# Antibody Fv mutants against a DUF5348 domain

The target was a bacterial DUF5348 domain-containing protein.

Target sequence: MKIVDITPCYRITLENGSYGMETYIDTDSKLRITFDDGKTLTGYIERVEYGTYPDENDTLIIRAEDDKLYILVGNGITDIEELSE

Starting Fv: VH: DVQLQESGPSLVKPSQTLSLTCSVTGDIDELEVWSWIRKFPGNRLEYMGYVSFQGDASYNPSLKSRISITRDTSKNQYYLDLNSVTTEDTATYYCANYNLDYWGQGTLVTVSA VL: DIVLTQSPATLSVTPGNSVSLSCRASQSIGNDLHWYQQKSHESPRLLIKAASTLMSGIPSRFSGSGSGTDFTLSINSVETEDFGMYFCQQDKRVLLTFGGGTKLEIK

Predicted starting complex, target first:
Amino acid sequence: MKIVDITPCYRITLENGSYGMETYIDTDSKLRITFDDGKTLTGYIERVEYGTYPDENDTLIIRAEDDKLYILVGNGITDIEELSE
Amino acid sequence: DVQLQESGPSLVKPSQTLSLTCSVTGDIDELEVWSWIRKFPGNRLEYMGYVSFQGDASYNPSLKSRISITRDTSKNQYYLDLNSVTTEDTATYYCANYNLDYWGQGTLVTVSA
Amino acid sequence: DIVLTQSPATLSVTPGNSVSLSCRASQSIGNDLHWYQQKSHESPRLLIKAASTLMSGIPSRFSGSGSGTDFTLSINSVETEDFGMYFCQQDKRVLLTFGGGTKLEIK
Repeated sequence: MKIVDITPCYRITLENGSYGMETYIDTDSKLRITFDDGKTLTGYIERVEYGTYPDENDTLIIRAEDDKLYILVGNGITDIEELSE
Repeated sequence: DVQLQESGPSLVKPSQTLSLTCSVTGDIDELEVWSWIRKFPGNRLEYMGYVSFQGDASYNPSLKSRISITRDTSKNQYYLDLNSVTTEDTATYYCANYNLDYWGQGTLVTVSA
Repeated sequence: DIVLTQSPATLSVTPGNSVSLSCRASQSIGNDLHWYQQKSHESPRLLIKAASTLMSGIPSRFSGSGSGTDFTLSINSVETEDFGMYFCQQDKRVLLTFGGGTKLEIK
């Protein structure tokens, strides 16, 4: 048995009525993030800052193409999609 | 372009709540995160916190028990409430976007007995 | 918290000379370092983003360099309108912090 690949990734769990959905996102992937109102944001995960339960939400920081940072919480995100570079 | 304007009282007594409004006009990014920053008399800048487009707020830990940042998206207005002020809260208060490339003109709030 | 230390606290210069302002971070912040100018009774103005990217409308005599922990703002041939406060700011963490500032004043 030998290691053939080591890839850093984020494991993302979205709330789903049928079963918990988990997806794996490479740490350097370009993403399209869709919100519950249909808006989208495209960019890269700059960082995740984990909150302290129960008082603080986890925070997702997205860097868009013009280096603008967006701060998101998991509430209101309905999809995260890896895009081809 | 985006324009920001702070408004509110210029004088507040100790123990009262300092309440400010930031009004935003222009080509507003609907995903924008809005911030409050203050500058103390010695030219020290302090980031106070933000409110996201989702309405989630996060605060500088030094202020967490006293601060509230909220928004009214329909008015493009953003609010700062700072409770139980002391003379040490005397500062010029600015609103800005999170990326700090748009700033209001600033409003001086003096806390004095 | 990420602490930004600016030096010197005050820098006296004769117009026409060039200067460099230092900002040092307490931990590596990559290029997540931004420079602001603030003149008396004005709001801060963003000069340089991401350590070295000059903002539109900012004179080319301003430049930024550095990465990681050590950053420099350079002003080539200082003009009288350049006097005021200069701050560095980091956004490597959600909690934004500012340096203590450098006052640029006429010699």

All structures and effects described here were predicted by computer, not measured.

## CDR-H1 and CDR-H2 at the target's strands

The first mutant carried glutamate in place of H:Asp29 (H: and L: mark the antibody's heavy and light chains, target residues have no prefix, and each chain is numbered sequentially). Predicted binding was reduced relative to the starting design, the initial incumbent. The aspartate had formed a salt bridge with Lys68 and had both packed against and hydrogen-bonded to Tyr70. The mutant could not be placed reliably on the target. Since the charge was conserved, the extra methylene may have carried the carboxylate past its partners.

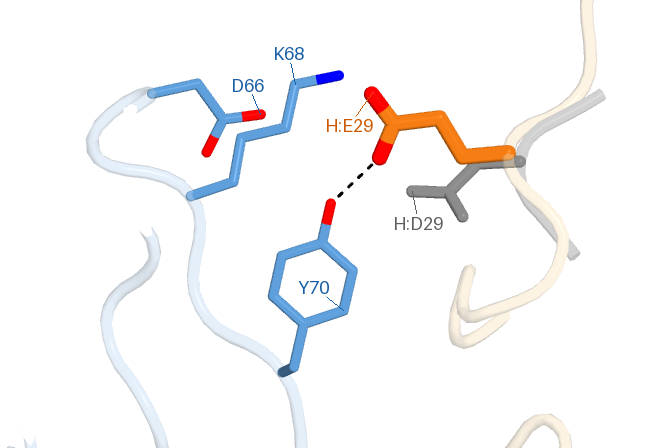
Glutamate in place of H:Asp29 near Asp66, Lys68 and Tyr70, with the old side chain gray, the new one orange and target residues blue. Here and below, any dashes link polar atoms that lie close in one sampled model; some don't hold up in repeat predictions, and the text doesn't count them.

Glutamate in place of H:Leu31, together with histidine in place of H:Phe53, was predicted to destabilize the complex greatly. The leucine had rested on Phe35, Leu41 and Tyr70, and the phenylalanine on Phe35 and Leu72. No dependable binding mode emerged. Both mutations brought polar groups to a hydrophobic surface, a plausible cost, although their effects could not be separated.

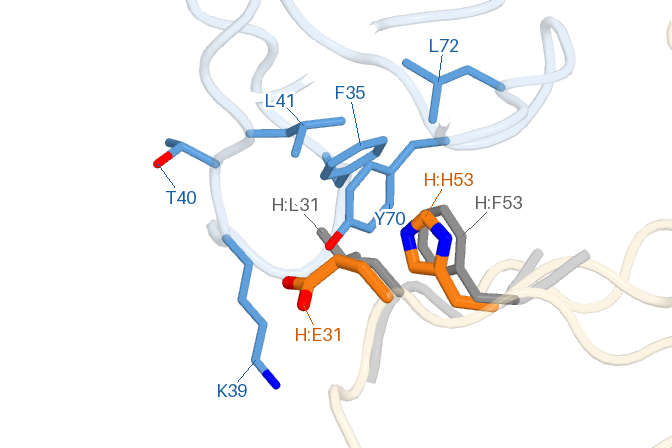
Glutamate in place of H:Leu31 and histidine in place of H:Phe53, with Phe35, Leu41, Tyr70 and Leu72.

With lysine in place of H:Leu31 and histidine in place of H:Tyr50, predicted binding was reduced. The lysine still lay against Phe35, Leu41 and Tyr70, and the histidine met Ile71 as the tyrosine had. These contacts did not explain the loss, which could have come from a charge among nonpolar neighbors, the smaller ring, or both.

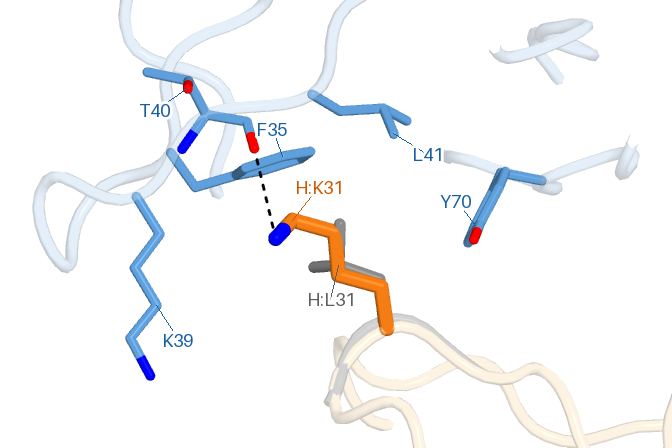
Lysine in place of H:Leu31, with Phe35, Leu41 and Tyr70.

## Around Asn57, Lys39 and Tyr70

Tyrosine in place of H:Asp56 improved predicted binding, and this mutant became the incumbent. The aspartate, in CDR-H2, had hydrogen-bonded to Asn57 and touched Val73. The tyrosine bonded to the backbone of Asn57 and packed against Asn57, Thr59 and Val73. Its ring probably covered more surface while its hydroxyl preserved a polar attachment.

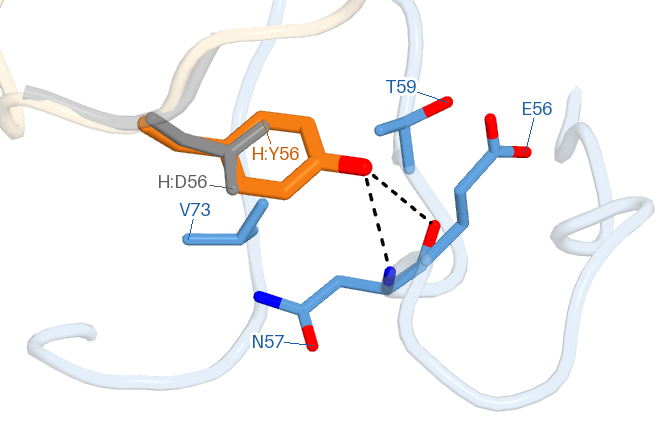
Tyrosine in place of H:Asp56, with Glu56, Asn57, Thr59 and Val73.

Aspartate in place of H:Glu30 was predicted to destabilize the complex. In the incumbent, this CDR-H1 glutamate lay against Lys39; the aspartate kept that contact and added a salt bridge. However, H:Tyr56 lost its hold on Asn57 and Thr59. The shorter side chain may have shifted the Fv, gaining an ion pair at the expense of contacts elsewhere.

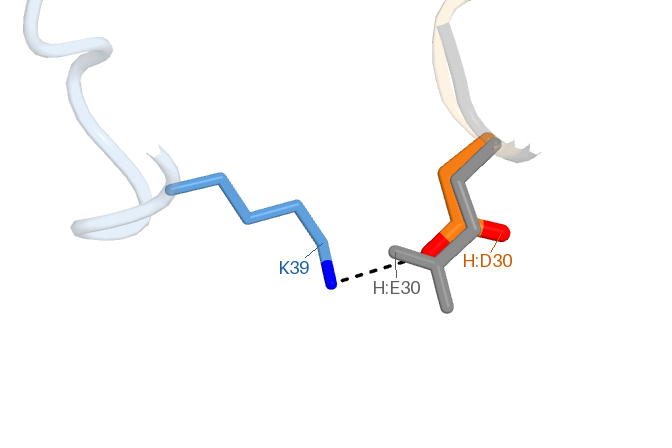
Aspartate in place of H:Glu30, with Lys39.

Valine in place of H:Asp29 reduced predicted binding. Unable to form the aspartate's salt bridge with Lys68 or its hydrogen bond with Tyr70, valine only grazed Tyr70. Lys68 paired with H:Asp101 instead, and L:Lys49 bonded to the Asp67 backbone while approaching the like-charged Arg63. H:Tyr56 lost its hydrogen bond and its contact with Thr59. Taken with the glutamate mutant, this suggested that both length and polarity mattered at H:29.

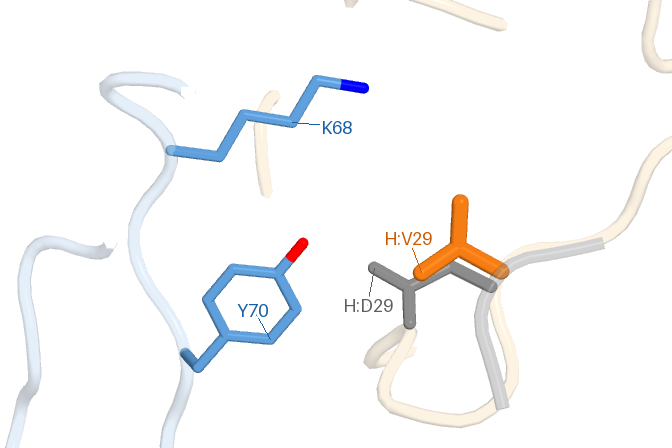
Valine in place of H:Asp29, with Lys68 and Tyr70.

## Hydrogen bonds to the target backbone

The next mutant combined asparagine in place of H:Gln54 with leucine in place of L:Val94. Predicted binding was sharply reduced. The glutamine, in CDR-H2, had touched Val73 and bonded to the backbone at Val73 and Asn75. The valine, in CDR-L3, had packed against Glu49 and Ile71, with a main-chain hydrogen bond to Glu49. The mutant's position was uncertain, so a shorter amide falling out of reach and a larger side chain crowding the surface both remained possible causes.

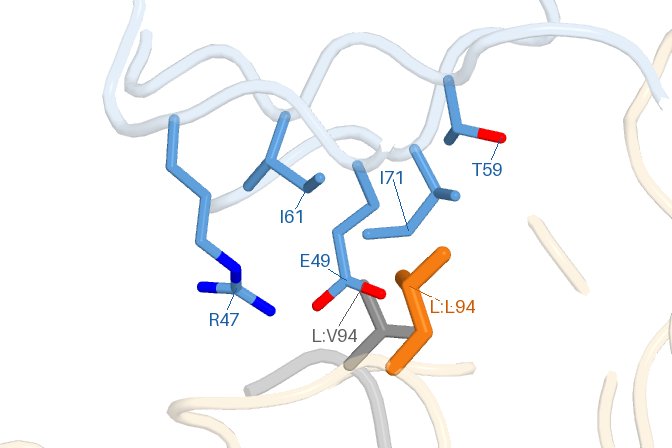
Leucine in place of L:Val94, with Arg47, Glu49, Ile61 and Ile71.

Lysine in place of H:Asn99 was predicted to destabilize the complex severely. This CDR-H3 asparagine had nestled against Lys68 and Leu69 and hydrogen-bonded to the Leu69 backbone. No trustworthy arrangement was found for the mutant. A long, positive side chain probably fitted poorly where a compact amide had sat, especially beside Lys68.

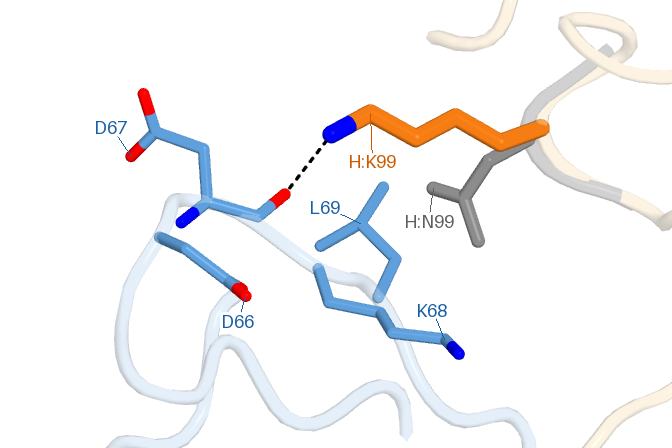
Lysine in place of H:Asn99, with Asp66, Asp67, Lys68 and Leu69.

For arginine in place of H:Tyr56, predicted binding was reduced. Arginine retained the contact with Val73 but gave up Thr59 and Asn57, including the backbone hydrogen bond. Like the original aspartate, it covered less of this site than tyrosine, suggesting that a broad ring served better than either charge.

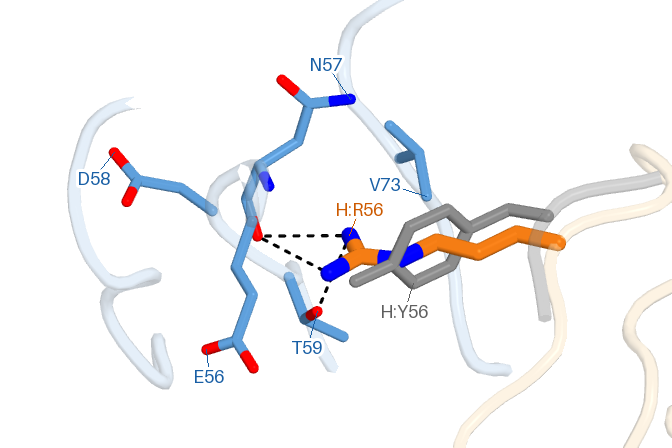
Arginine in place of H:Tyr56, with Glu56, Asn57, Thr59 and Val73.

## The Phe35 patch and the light-chain edge

Tyrosine in place of H:Phe53 was predicted to stabilize the complex and was carried forward alongside H:Tyr56. The ring stayed on Phe35, exchanged Leu72 for Lys39 and gained a hydrogen bond to Asp37. Neighboring H:Gln54 now also reached Phe35. The added hydroxyl seemed well suited to a spot where a hydrophobic patch met a charged rim.

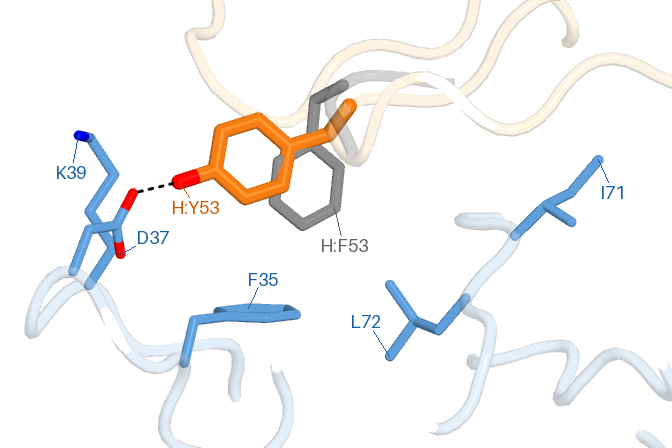
Tyrosine in place of H:Phe53, with Phe35, Asp37, Lys39 and Leu72.

Tyrosine in place of H:Leu31 greatly reduced predicted binding. It touched Phe35 and Tyr70 but missed Leu41, which leucine had reached. H:Tyr53 also came away from Lys39, and H:Gln54 from Phe35. The rigid ring was probably too bulky for this site and disturbed the adjacent loop.

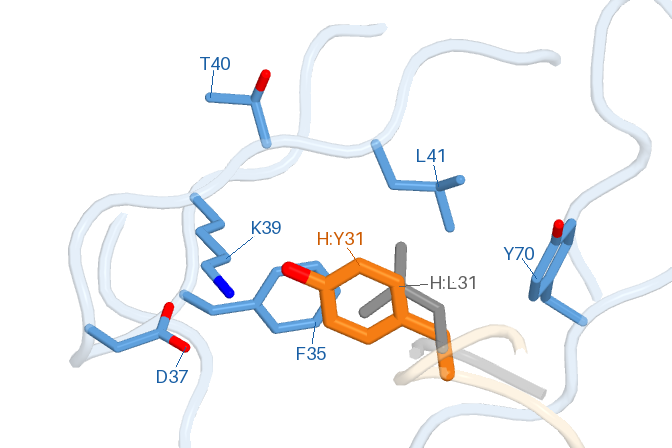
Tyrosine in place of H:Leu31, with Phe35, Lys39, Leu41 and Tyr70.

Lysine in place of L:Arg93 left predicted binding essentially unchanged, and the incumbent was kept. Either residue at this CDR-L3 position only brushed Arg47 and Glu49, so exchanging one positive side chain for another presumably altered little.

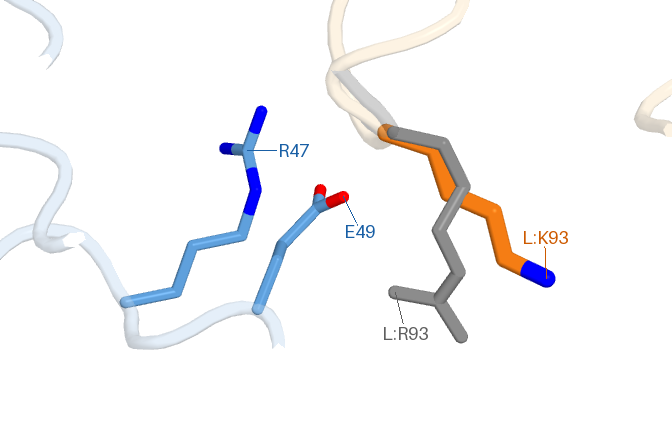
Lysine in place of L:Arg93, with Arg47 and Glu49.

With glycine in place of H:Tyr53, the complex was predicted to be much less stable. The packing on Phe35 and Lys39 and the bond to Asp37 disappeared, and glycine made no lasting contact. In CDR-H1, H:Asp29 lost its salt bridge and its packing on Tyr70, while H:Glu30 left Lys39 and neared the like-charged Asp37. New contacts, including a salt bridge between L:Asp32 and Arg63, evidently did not compensate. The ring may have helped position both heavy-chain loops.

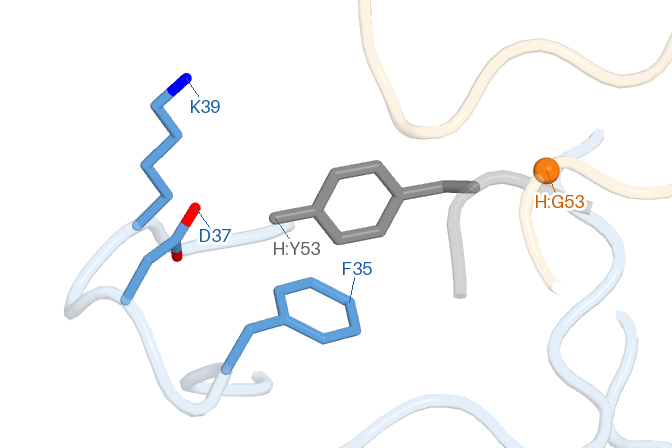
Glycine in place of H:Tyr53, with Phe35, Asp37 and Lys39.

Leucine in place of H:Gln54 reduced predicted binding. It kept the contact with Phe35 and touched Gly76 rather than Val73, but could not reproduce the amide's hydrogen bonds to the Val73 and Asn75 backbone. H:Tyr56 also slipped from Asn57 and Thr59. Glutamine's polar tip therefore appeared to anchor CDR-H2.

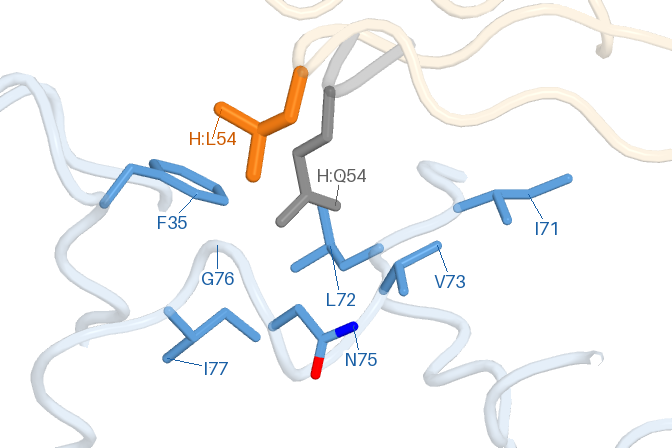
Leucine in place of H:Gln54, with Phe35, Val73, Asn75 and Gly76.

## The Lys68–Ile71 strand and CDR-L3

Proline in place of H:Val33, paired with glutamate in place of H:Asp101, improved predicted binding, and both mutations entered the incumbent. Valine had touched Ile71, whereas proline lay against both Tyr70 and Ile71. In CDR-H3, the aspartate had made no consistent contact, and the glutamate only skimmed Lys68. H:Leu31 gained packing on Lys39 and H:Glu32 on Lys68, although H:Glu30 no longer packed on Lys39 and H:Asp29 lost its salt bridge and approached the like-charged Asp66. Proline may have stiffened CDR-H1 in a favorable shape, but neither mutation was tested alone.

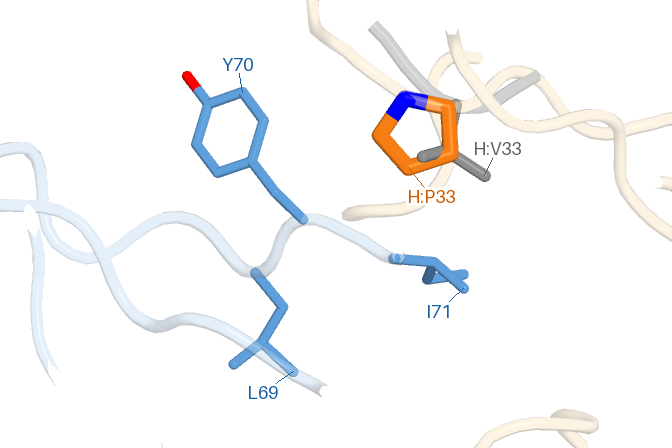
Proline in place of H:Val33, with Leu69, Tyr70 and Ile71.

Lysine in place of L:Arg93 was tried again in this background, and predicted binding was about the same. Both side chains remained at the fringe of Arg47 and Glu49, and the arginine was retained.

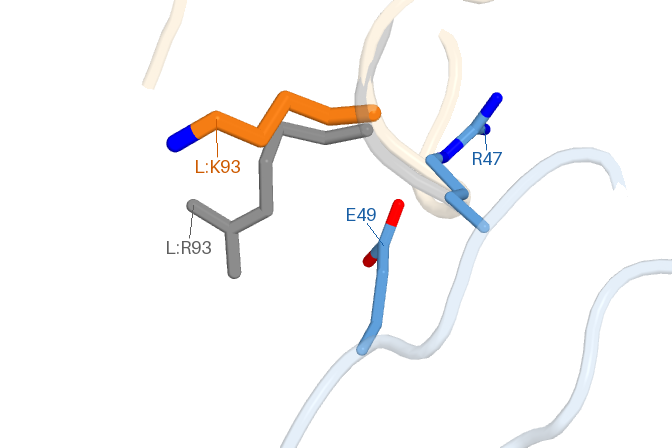
Lysine in place of L:Arg93, with Arg47 and Glu49.

## What the target favors

The best design carried H:Pro33, H:Tyr53, H:Tyr56 and H:Glu101. Its modelled interface was well defined, and its predicted binding was greatly improved over the start.

Final Fv: VH: DVQLQESGPSLVKPSQTLSLTCSVTGDIDELEPWSWIRKFPGNRLEYMGYVSYQGYASYNPSLKSRISITRDTSKNQYYLDLNSVTTEDTATYYCANYNLEYWGQGTLVTVSA VL: DIVLTQSPATLSVTPGNSVSLSCRASQSIGNDLHWYQQKSHESPRLLIKAASTLMSGIPSRFSGSGSGTDFTLSINSVETEDFGMYFCQQDKRVLLTFGGGTKLEIK

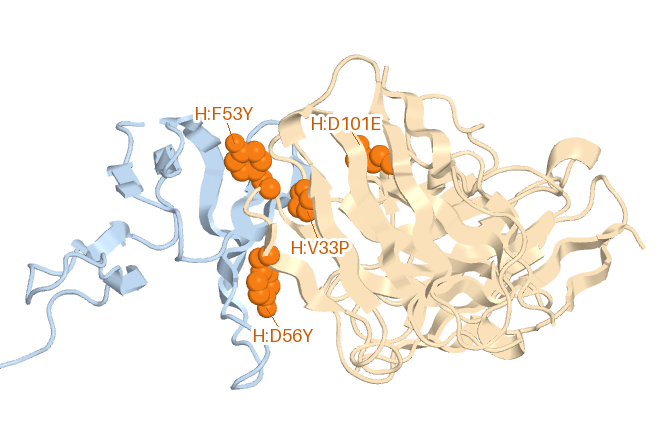
The final complex, with the target pale blue, the Fv pale orange and side chains that differ from the start as orange spheres.

The predictions favored close nonpolar packing bordered by well-placed hydrogen bonds. The patch formed by Phe35, Leu41 and Tyr70 suited a medium aliphatic side chain, leucine, at H:31. Tyrosine was preferred at H:53, spanning Phe35 and Asp37, and at H:56, covering Asn57, Thr59 and Val73. Ile71 was enclosed by nonpolar and aromatic residues, including H:Pro33, H:Tyr50, H:Tyr98 and L:Val94, although their individual contributions were not isolated.

The target's exposed backbone favored neutral amides, glutamine at H:54 and asparagine at H:99. The acidic residues of CDR-H1 did best at their original lengths, with H:Asp29 bonded to Tyr70 and H:Glu30 paired with Lys39. L:93 accepted either arginine or lysine.

The predictions argued against a bulky ring at H:31, removing the ring at H:53, a nonpolar residue at H:29 or H:54, and positive charge at H:56 or H:99. Charge at H:31 was also suspect, though tested only in double mutants. A new salt bridge did not by itself improve predicted binding when contacts were lost elsewhere.